# Fitting a nanobody to a YgiT-type zinc finger

A binder at this site must cover an uneven mixture of aromatic rings, aliphatic side chains, cysteines and charged groups, most of them on strands and loops. The chemical problem is to bury the greasy parts without crowding them, while leaving polar groups a partner or access to water.

The target is a YgiT-type zinc finger domain-containing protein from Desulfonatronovibrionaceae, possibly a single domain of it, and the binder is a nanobody. All structures and outcomes here come from a structural model, so they are plausible predictions that no experiment has checked.

Target sequence: MKCHVCGGRMDSIRSDLPFKLDQHKIIVVKDMPVEQCQSCYEFLIQDPVMEYLDCLLDSVDSGIELEVRRFAA

Starting nanobody: QVQLQESGGGLVQAGGSLRLSCAKSGRPRLIIAMGWFRQAPGKEREFVAAIQEFNGSPNYADSVKGRFTILRDKGMNTAYLQMNSLEPEDTAVYYCAAQGLERGSSGFQFFWGQGTQVTVSS

Here is the predicted structure of the unmutated complex.
Amino acid sequence: MKCHVCGGRMDSIRSDLPFKLDQHKIIVVKDMPVEQCQSCYEFLIQDPVMEYLDCLLDSVDSGIELEVRRFAA
Amino acid sequence: QVQLQESGGGLVQAGGSLRLSCAKSGRPRLIIAMGWFRQAPGKEREFVAAIQEFNGSPNYADSVKGRFTILRDKGMNTAYLQMNSLEPEDTAVYYCAAQGLERGSSGFQFFWGQGTQVTVSS
């Protein structure tokens, strides 16, 4: 599959991603399945994965400043 | 809103050097990478270089390998493009780009700067 931005090769990978919720809270999602361009590093994320991420990021737990969660298939 | 501002463009003679800078502002949920694209008159915009946020891994178009170096400061608020051994064919508008997830966005997207002109005279 070719990258729509630069025409490079897209590969399926698993990546660990730290998301900032605000100045004081970070959620790290480990082993997240993404497509990434090997030239310009563009991510493409399939709808079910993005839906999971949206739910996680919107479900704010007061009192937790750092959370680490492994993506479950 | 993520915004990108380029600087450092200008006129230089062949064989010379320039350093471009790109400052990123805003508070995205995540930035994956920053990079540079360029567009010469009458041509399509082309990839030049990119650097991955987490590990600092750079990648380059074949046409610039060995002559250009992409760098970042710690914290990934600024990316640089060191351009050495410039040739007239490097003449273009150079665009800073970033890829990431904006707050409230339905997905990952590219963010683009306004561009800075680089002119290499022979």

Residues are numbered sequentially along each chain, not by an antibody scheme. Each candidate is made from, and compared with, the best design so far, called the reference.

## The loops around target Phe19 and Phe43

What happens when the binder's Ile32, in CDR1, changes to Tyr?

Result: Computed binding goes down sharply, and the starting design remains the reference. Ile32 rests against target Phe43, whereas the Tyr candidate cannot be placed reliably on the target. A second ring might seem a natural partner for Phe43, but there is probably too little room for it.

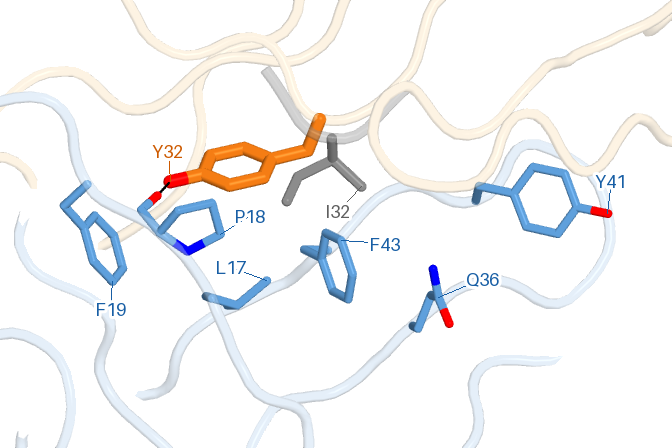
Ile32 to Tyr near target Leu17, Tyr41 and Phe43, with the old side chain gray, the new one orange and target residues blue. Dashes in these pictures mark polar contacts in a single prediction; some don't hold up in repeat predictions, and the text doesn't count them.

How does Gln99 to Asn, in the binder's CDR3, fare?

Result: It ranks better and becomes the reference. Gln99 lies against target Glu42 and Phe43 and hydrogen-bonds to the Phe43 backbone. Asn keeps that bond and the Glu42 contact but gives up the packing against Phe43. Being one carbon shorter, it may present the same amide with less crowding or less flexibility to lose.

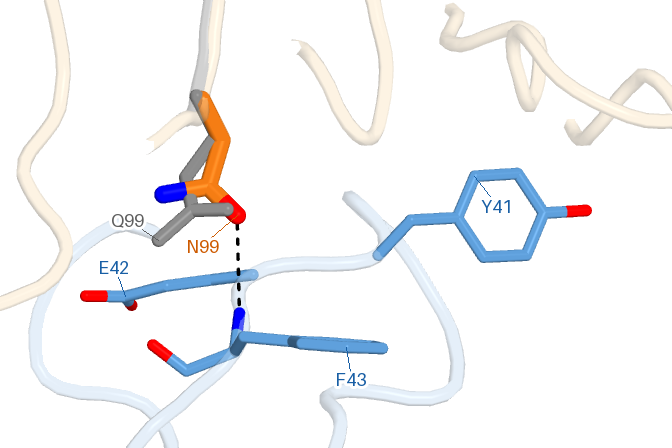
Gln99 to Asn beside target Tyr41, Glu42 and Phe43.

What is the effect of Ile32 to Ala in the binder?

Result: The substitution is predicted to be harmless but no help, so it is not kept. Ala still reaches target Phe43, and the binder's Phe54 picks up a contact with target Pro18. A methyl group appears sufficient here, consistent with a confined space.

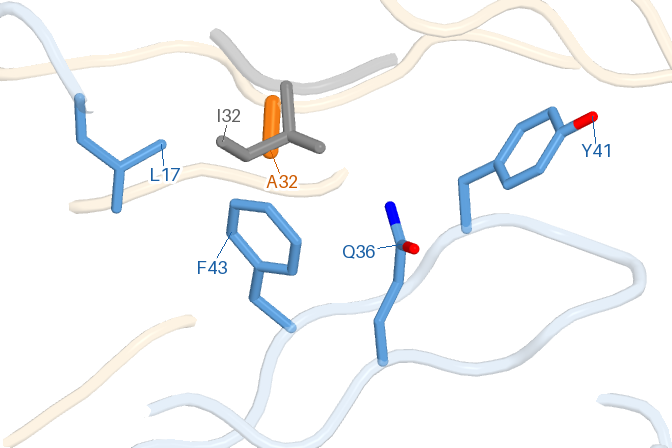
Ile32 to Ala among target Leu17, Gln36, Tyr41 and Phe43.

What if the binder combines Ile32 to Lys with Arg103 to Ser in CDR3?

Result: The pair is predicted to impair binding severely and is discarded. In the reference, Ile32 meets target Phe43 and Arg103 hydrogen-bonds to the backbone of target Leu21; the candidate has no dependable bound arrangement. Lys may force a long, charged chain into a tight, greasy spot, and Ser may be too short to replace Arg. Their effects cannot be separated.

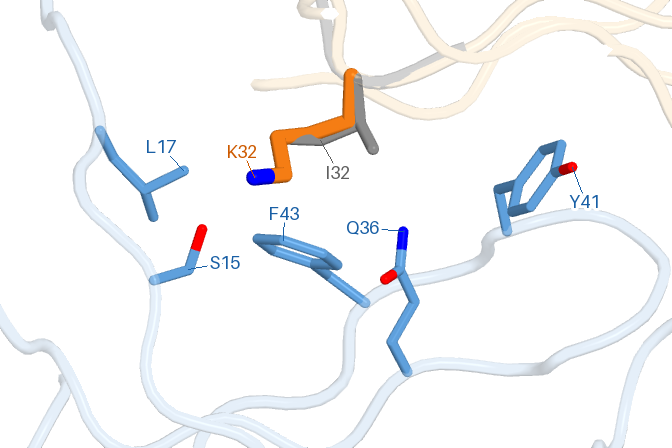
Ile32 to Lys, with the candidate laid onto the earlier design's pose, near target Leu17, Tyr41 and Phe43.

How does the binder respond to Leu30 to Phe, in CDR1?

Result: It ranks far worse, and Leu stays. Leu30 nestles against target Leu17, Pro18 and Phe19, but with Phe the model finds no convincing complex. Both side chains are hydrophobic, so shape is the likely cause: a broad, flat ring may not fit where a branched chain does.

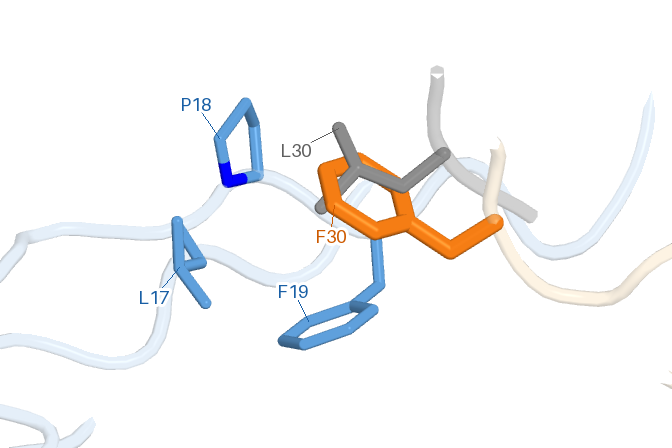
Leu30 to Phe beside target Leu17, Pro18 and Phe19.

What does Arg27 to Leu, earlier in the binder's CDR1, do?

Result: Computed binding stays about level, and the reference stands. Arg27 only grazes target Gln23, and Leu makes no lasting contact. The positive charge seems to contribute little at this edge of the site.

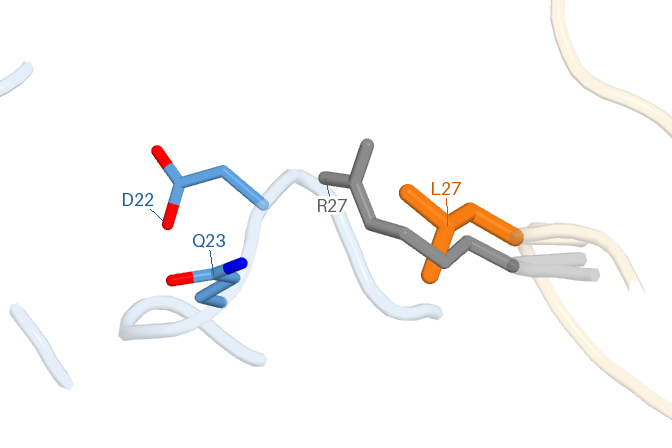
Arg27 to Leu near target Asp22 and Gln23.

How do Ile31 to Leu and Ile32 to Ala perform together in the binder's CDR1?

Result: The pair is predicted to improve binding, and both substitutions enter the reference. Neither Ile nor Leu at position 31 touches the target consistently. Ala32 retains the contact with target Phe43, which the binder's Leu30 now also reaches, suggesting that the loop settles differently. Ala32 alone is neutral, so Leu31 appears to contribute, though it may need Ala32 to do so.

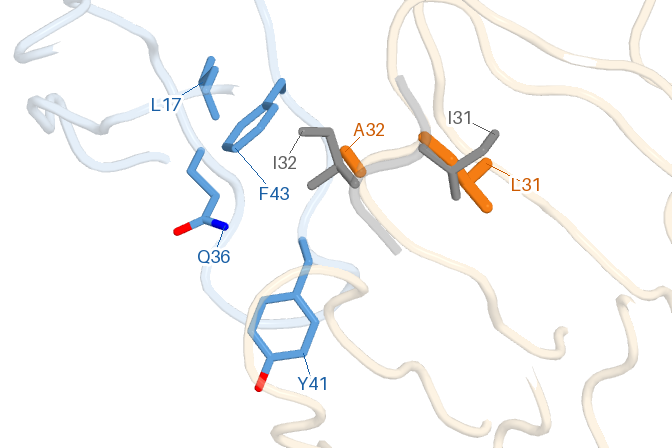
Ile31 to Leu and Ile32 to Ala near target Leu17, Tyr41 and Phe43.

## Around target Pro18 and Met50

What follows from Phe54 to Ile, in the binder's CDR2?

Result: Computed binding goes up, and Ile54 is carried forward. Phe54 has no persistent partner in the reference, while Ile sits against target Pro18. A compact aliphatic side chain may settle more readily on the nonpolar proline ring.

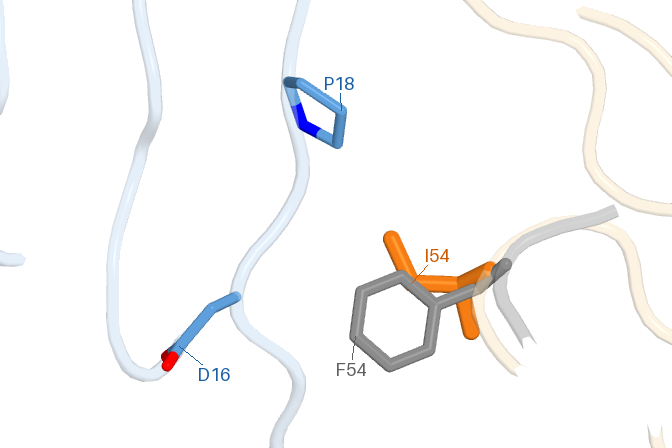
Phe54 to Ile near target Asp16 and Pro18.

What comes of Leu101 to Ala, in the binder's CDR3?

Result: This substitution is predicted to be very harmful and is dropped. Leu101 bridges target Phe19 and Met50, linking a strand to a helix. With Ala, the binder's placement becomes uncertain. A methyl group probably cannot span that hydrophobic gap.

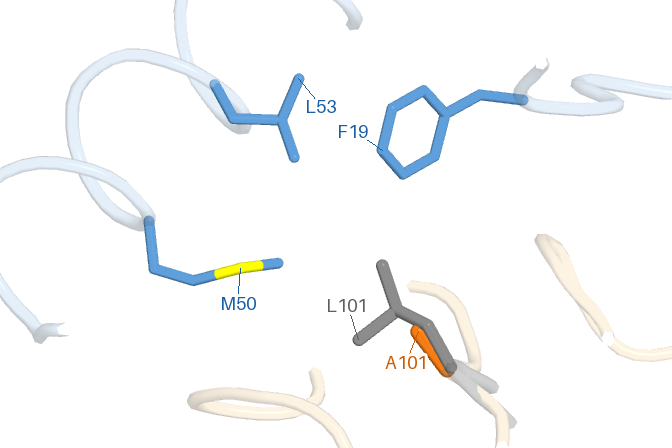
Leu101 to Ala beside target Phe19, Met50 and Leu53.

How does Ser106 to Thr, further along the binder's CDR3, compare?

Result: It ranks about the same and is not adopted. Both side chains merely brush target Met50, so the added methyl seems to find little to cover. The binder's Arg29 loses a hydrogen bond to the backbone of target Lys20, without an evident cost.

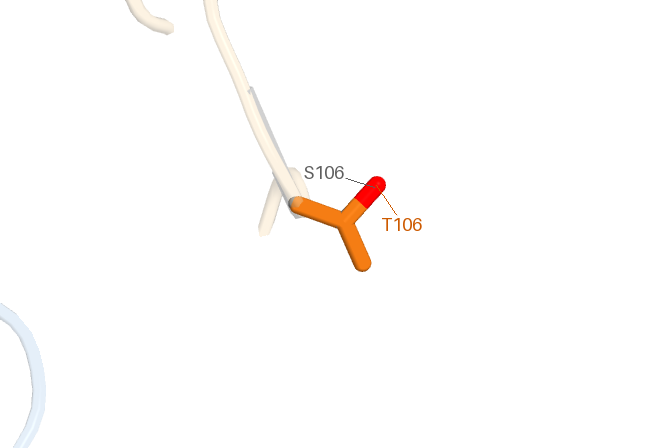
Ser106 to Thr, with no target residue close enough to be drawn.

## Around target Tyr41 and Met50

What happens with Pro58 to Arg, in the binder's CDR2?

Result: Computed binding hardly moves, so Pro remains. Either residue hydrogen-bonds to target Tyr41 through its backbone, which plausibly explains why such different side chains are interchangeable. The binder's Asn59 gains packing against target Ser39, to no clear benefit.

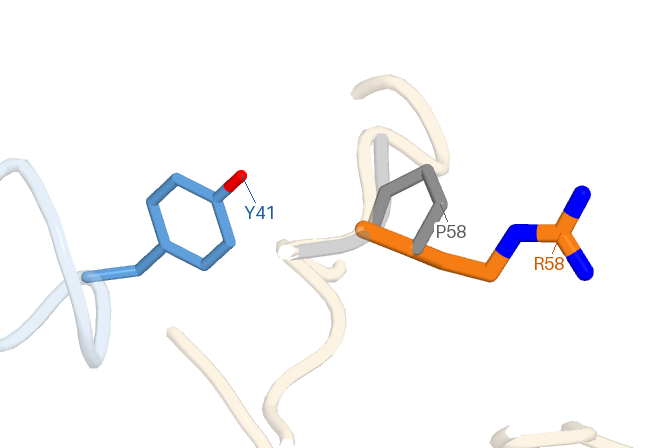
Pro58 to Arg beside target Tyr41.

What about the neighboring binder substitution, Ser57 to Asp?

Result: It is predicted to be neutral and is left out. Ser and Asp both skim target Tyr41. The new negative charge gains no partner on the target and presumably stays in water.

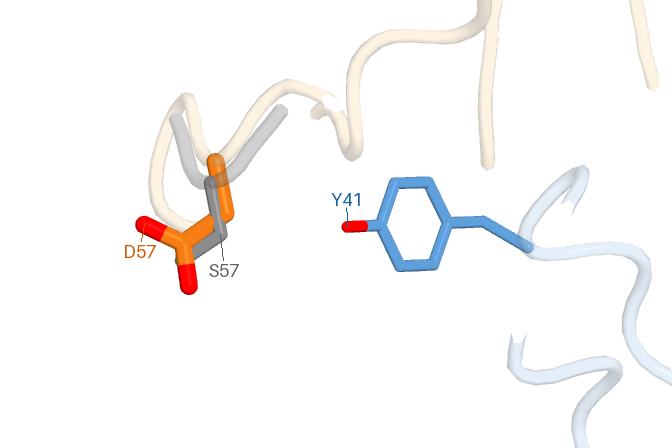
Ser57 to Asp near target Tyr41.

What does Ile51 to Leu, also in the binder's CDR2, bring?

Result: The ranking is essentially unchanged, and Ile is retained. Both isomers make only glancing contact with target Tyr41, so their branching seems to matter little. The binder's Ala50 slips away from Tyr41 without an apparent penalty.

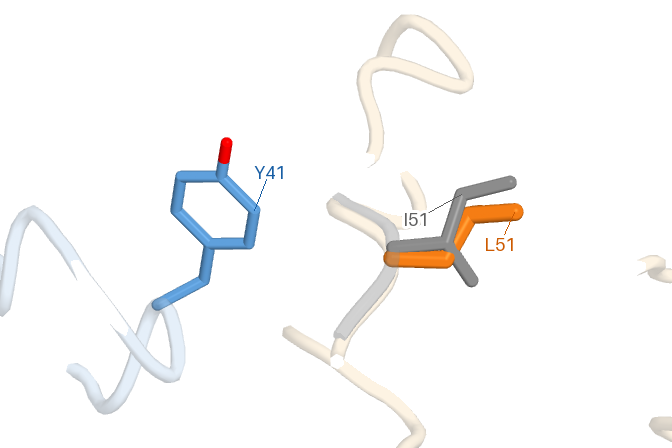
Ile51 to Leu near target Tyr41.

How does the binder fare with Ser57 to Asp and Pro58 to Ile together?

Result: The combination is predicted to be harmless, but it does not replace the reference. Asp57, like Ser, lies at the fringe of target Tyr41. Ile58 joins it there, losing the backbone hydrogen bond made by Pro, while the binder's Asn59 gains packing against target Ser39. Either that bond is worth little or the new contact offsets it.

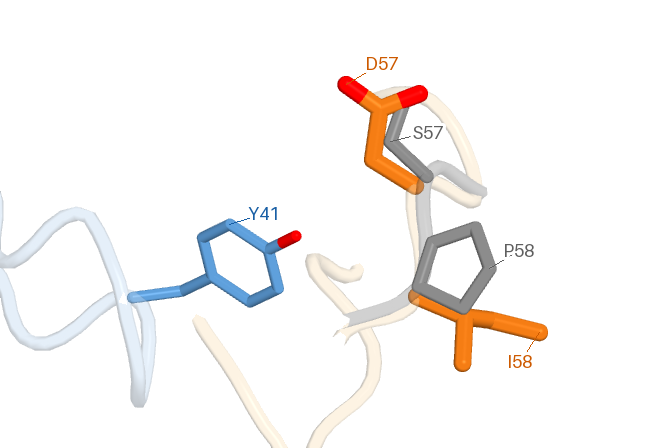
Ser57 to Asp and Pro58 to Ile near target Tyr41.

What is the effect of Ser106 to Phe in the binder's CDR3?

Result: Computed binding holds roughly steady, and Ser stays. Even the large ring makes only the faint contact with target Met50 that Ser and Thr make. This position probably faces mostly solvent, where extra hydrophobic area earns nothing.

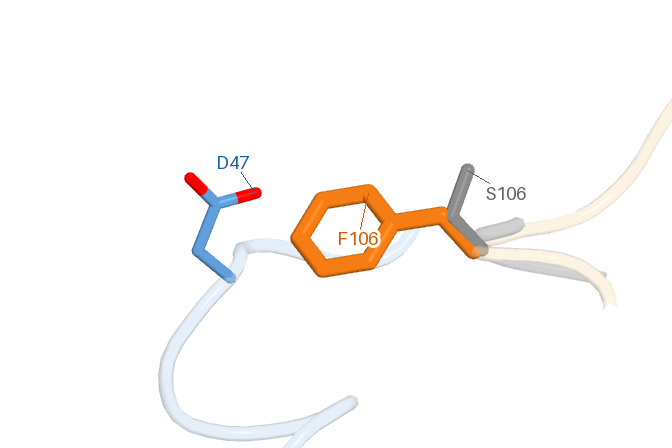
Ser106 to Phe near target Asp47.

What if the binder's Ile51, in CDR2, changes to Arg?

Result: The candidate ranks alongside the reference and is set aside. Arg, like Ile, scarcely meets target Tyr41, and the binder's Ala50 again loses its Tyr41 contact. Tolerance of both Leu and Arg suggests that the interface depends little on this side chain, though it says little about the nanobody's own stability.

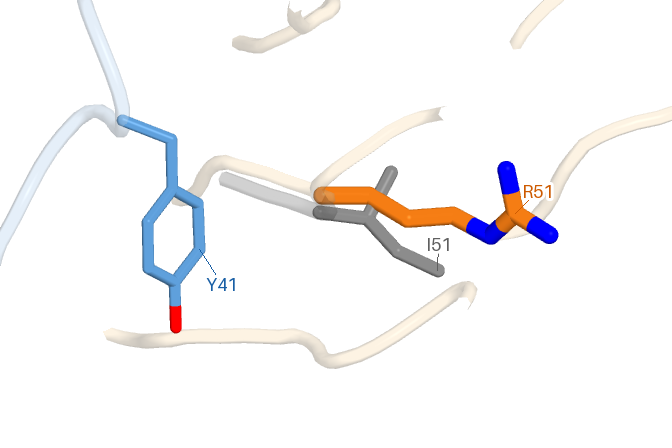
Ile51 to Arg near target Tyr41.

## The surface around target Cys40

How does Ala50 to Pro, at the start of the binder's CDR2, turn out?

Result: It is predicted to impair binding greatly, so Ala is kept. Ala50 fits against target Cys40 and Tyr41, while the Pro candidate yields no trustworthy binding mode. Proline removes a backbone hydrogen-bond donor and restricts the chain, which may distort the binder strand facing these residues.

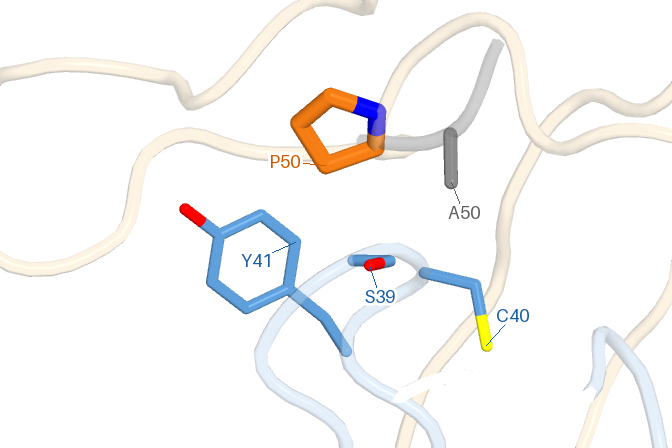
Ala50 to Pro beside target Ser39, Cys40 and Tyr41.

What does Phe110 to Trp, in the binder's CDR3, do?

Result: The substitution is predicted to be helpful and joins the reference. Trp preserves the packing of Phe against target Val5, Cys40 and Glu42 and adds a hydrogen bond to Glu42. Its indole offers both a broad ring and an NH donor, which likely suits this partly greasy, partly acidic patch. The binder's Ala50 loses its contact with target Tyr41, apparently an affordable loss.

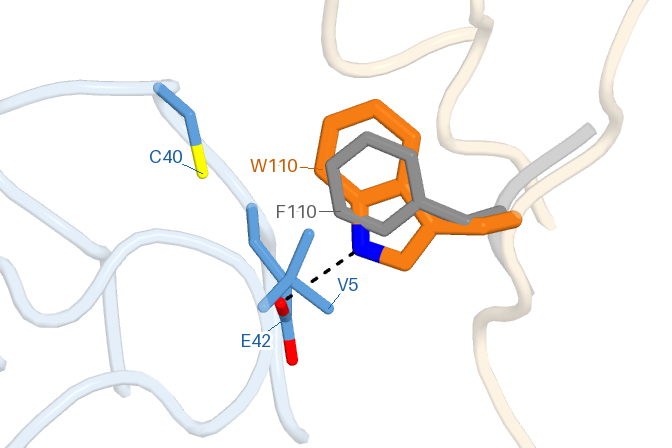
Phe110 to Trp beside target Val5, Cys40 and Glu42.

## The assembled interface

The best design overall carries Ile31 to Leu, Ile32 to Ala, Phe54 to Ile, Gln99 to Asn and Phe110 to Trp. It ranks far better than the start, and its interface is modelled with confidence. The contact between binder Ile54 and target Pro18 does not stand out in this complex, so that explanation remains tentative.

Final nanobody: QVQLQESGGGLVQAGGSLRLSCAKSGRPRLLAAMGWFRQAPGKEREFVAAIQEINGSPNYADSVKGRFTILRDKGMNTAYLQMNSLEPEDTAVYYCAANGLERGSSGFQWFWGQGTQVTVSS

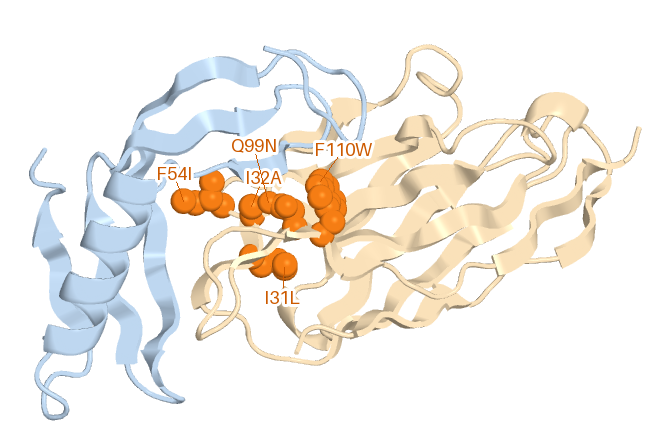
The whole final complex, with the target pale blue, the binder pale orange and side chains that differ from the start shown as orange spheres.

## What this target wants from a binder

The predictions favor closely fitted aliphatic side chains around target Phe19 and Phe43. On the binder, that means Leu30 against the Leu17 to Phe19 stretch, Leu101 between Phe19 and Met50, and a modest residue at 32, preferably Ala paired with Leu31. Ile is favored over Phe at 54.

Near target Glu42, they favor a short amide at binder position 99 and an aromatic hydrogen-bond donor at 110, with Ala50 against target Cys40. Binder Phe37, Phe47 and Trp112 cover the target's Val5, Cys6 and Cys40 region, Phe108 meets target Phe43 and Ile45, and binder Arg29, Gln52, Asn59 and Arg103 supply hydrogen bonds. None of these supporting residues is tested alone.

The predictions argue against aromatic rings at binder positions 30 and 32, Ala at 101, Pro at 50, and Lys32 combined with Ser103. The substitutions tried at 27, 51, 57, 58 and 106 make little difference, so added bulk or charge at these margins is not expected to strengthen binding.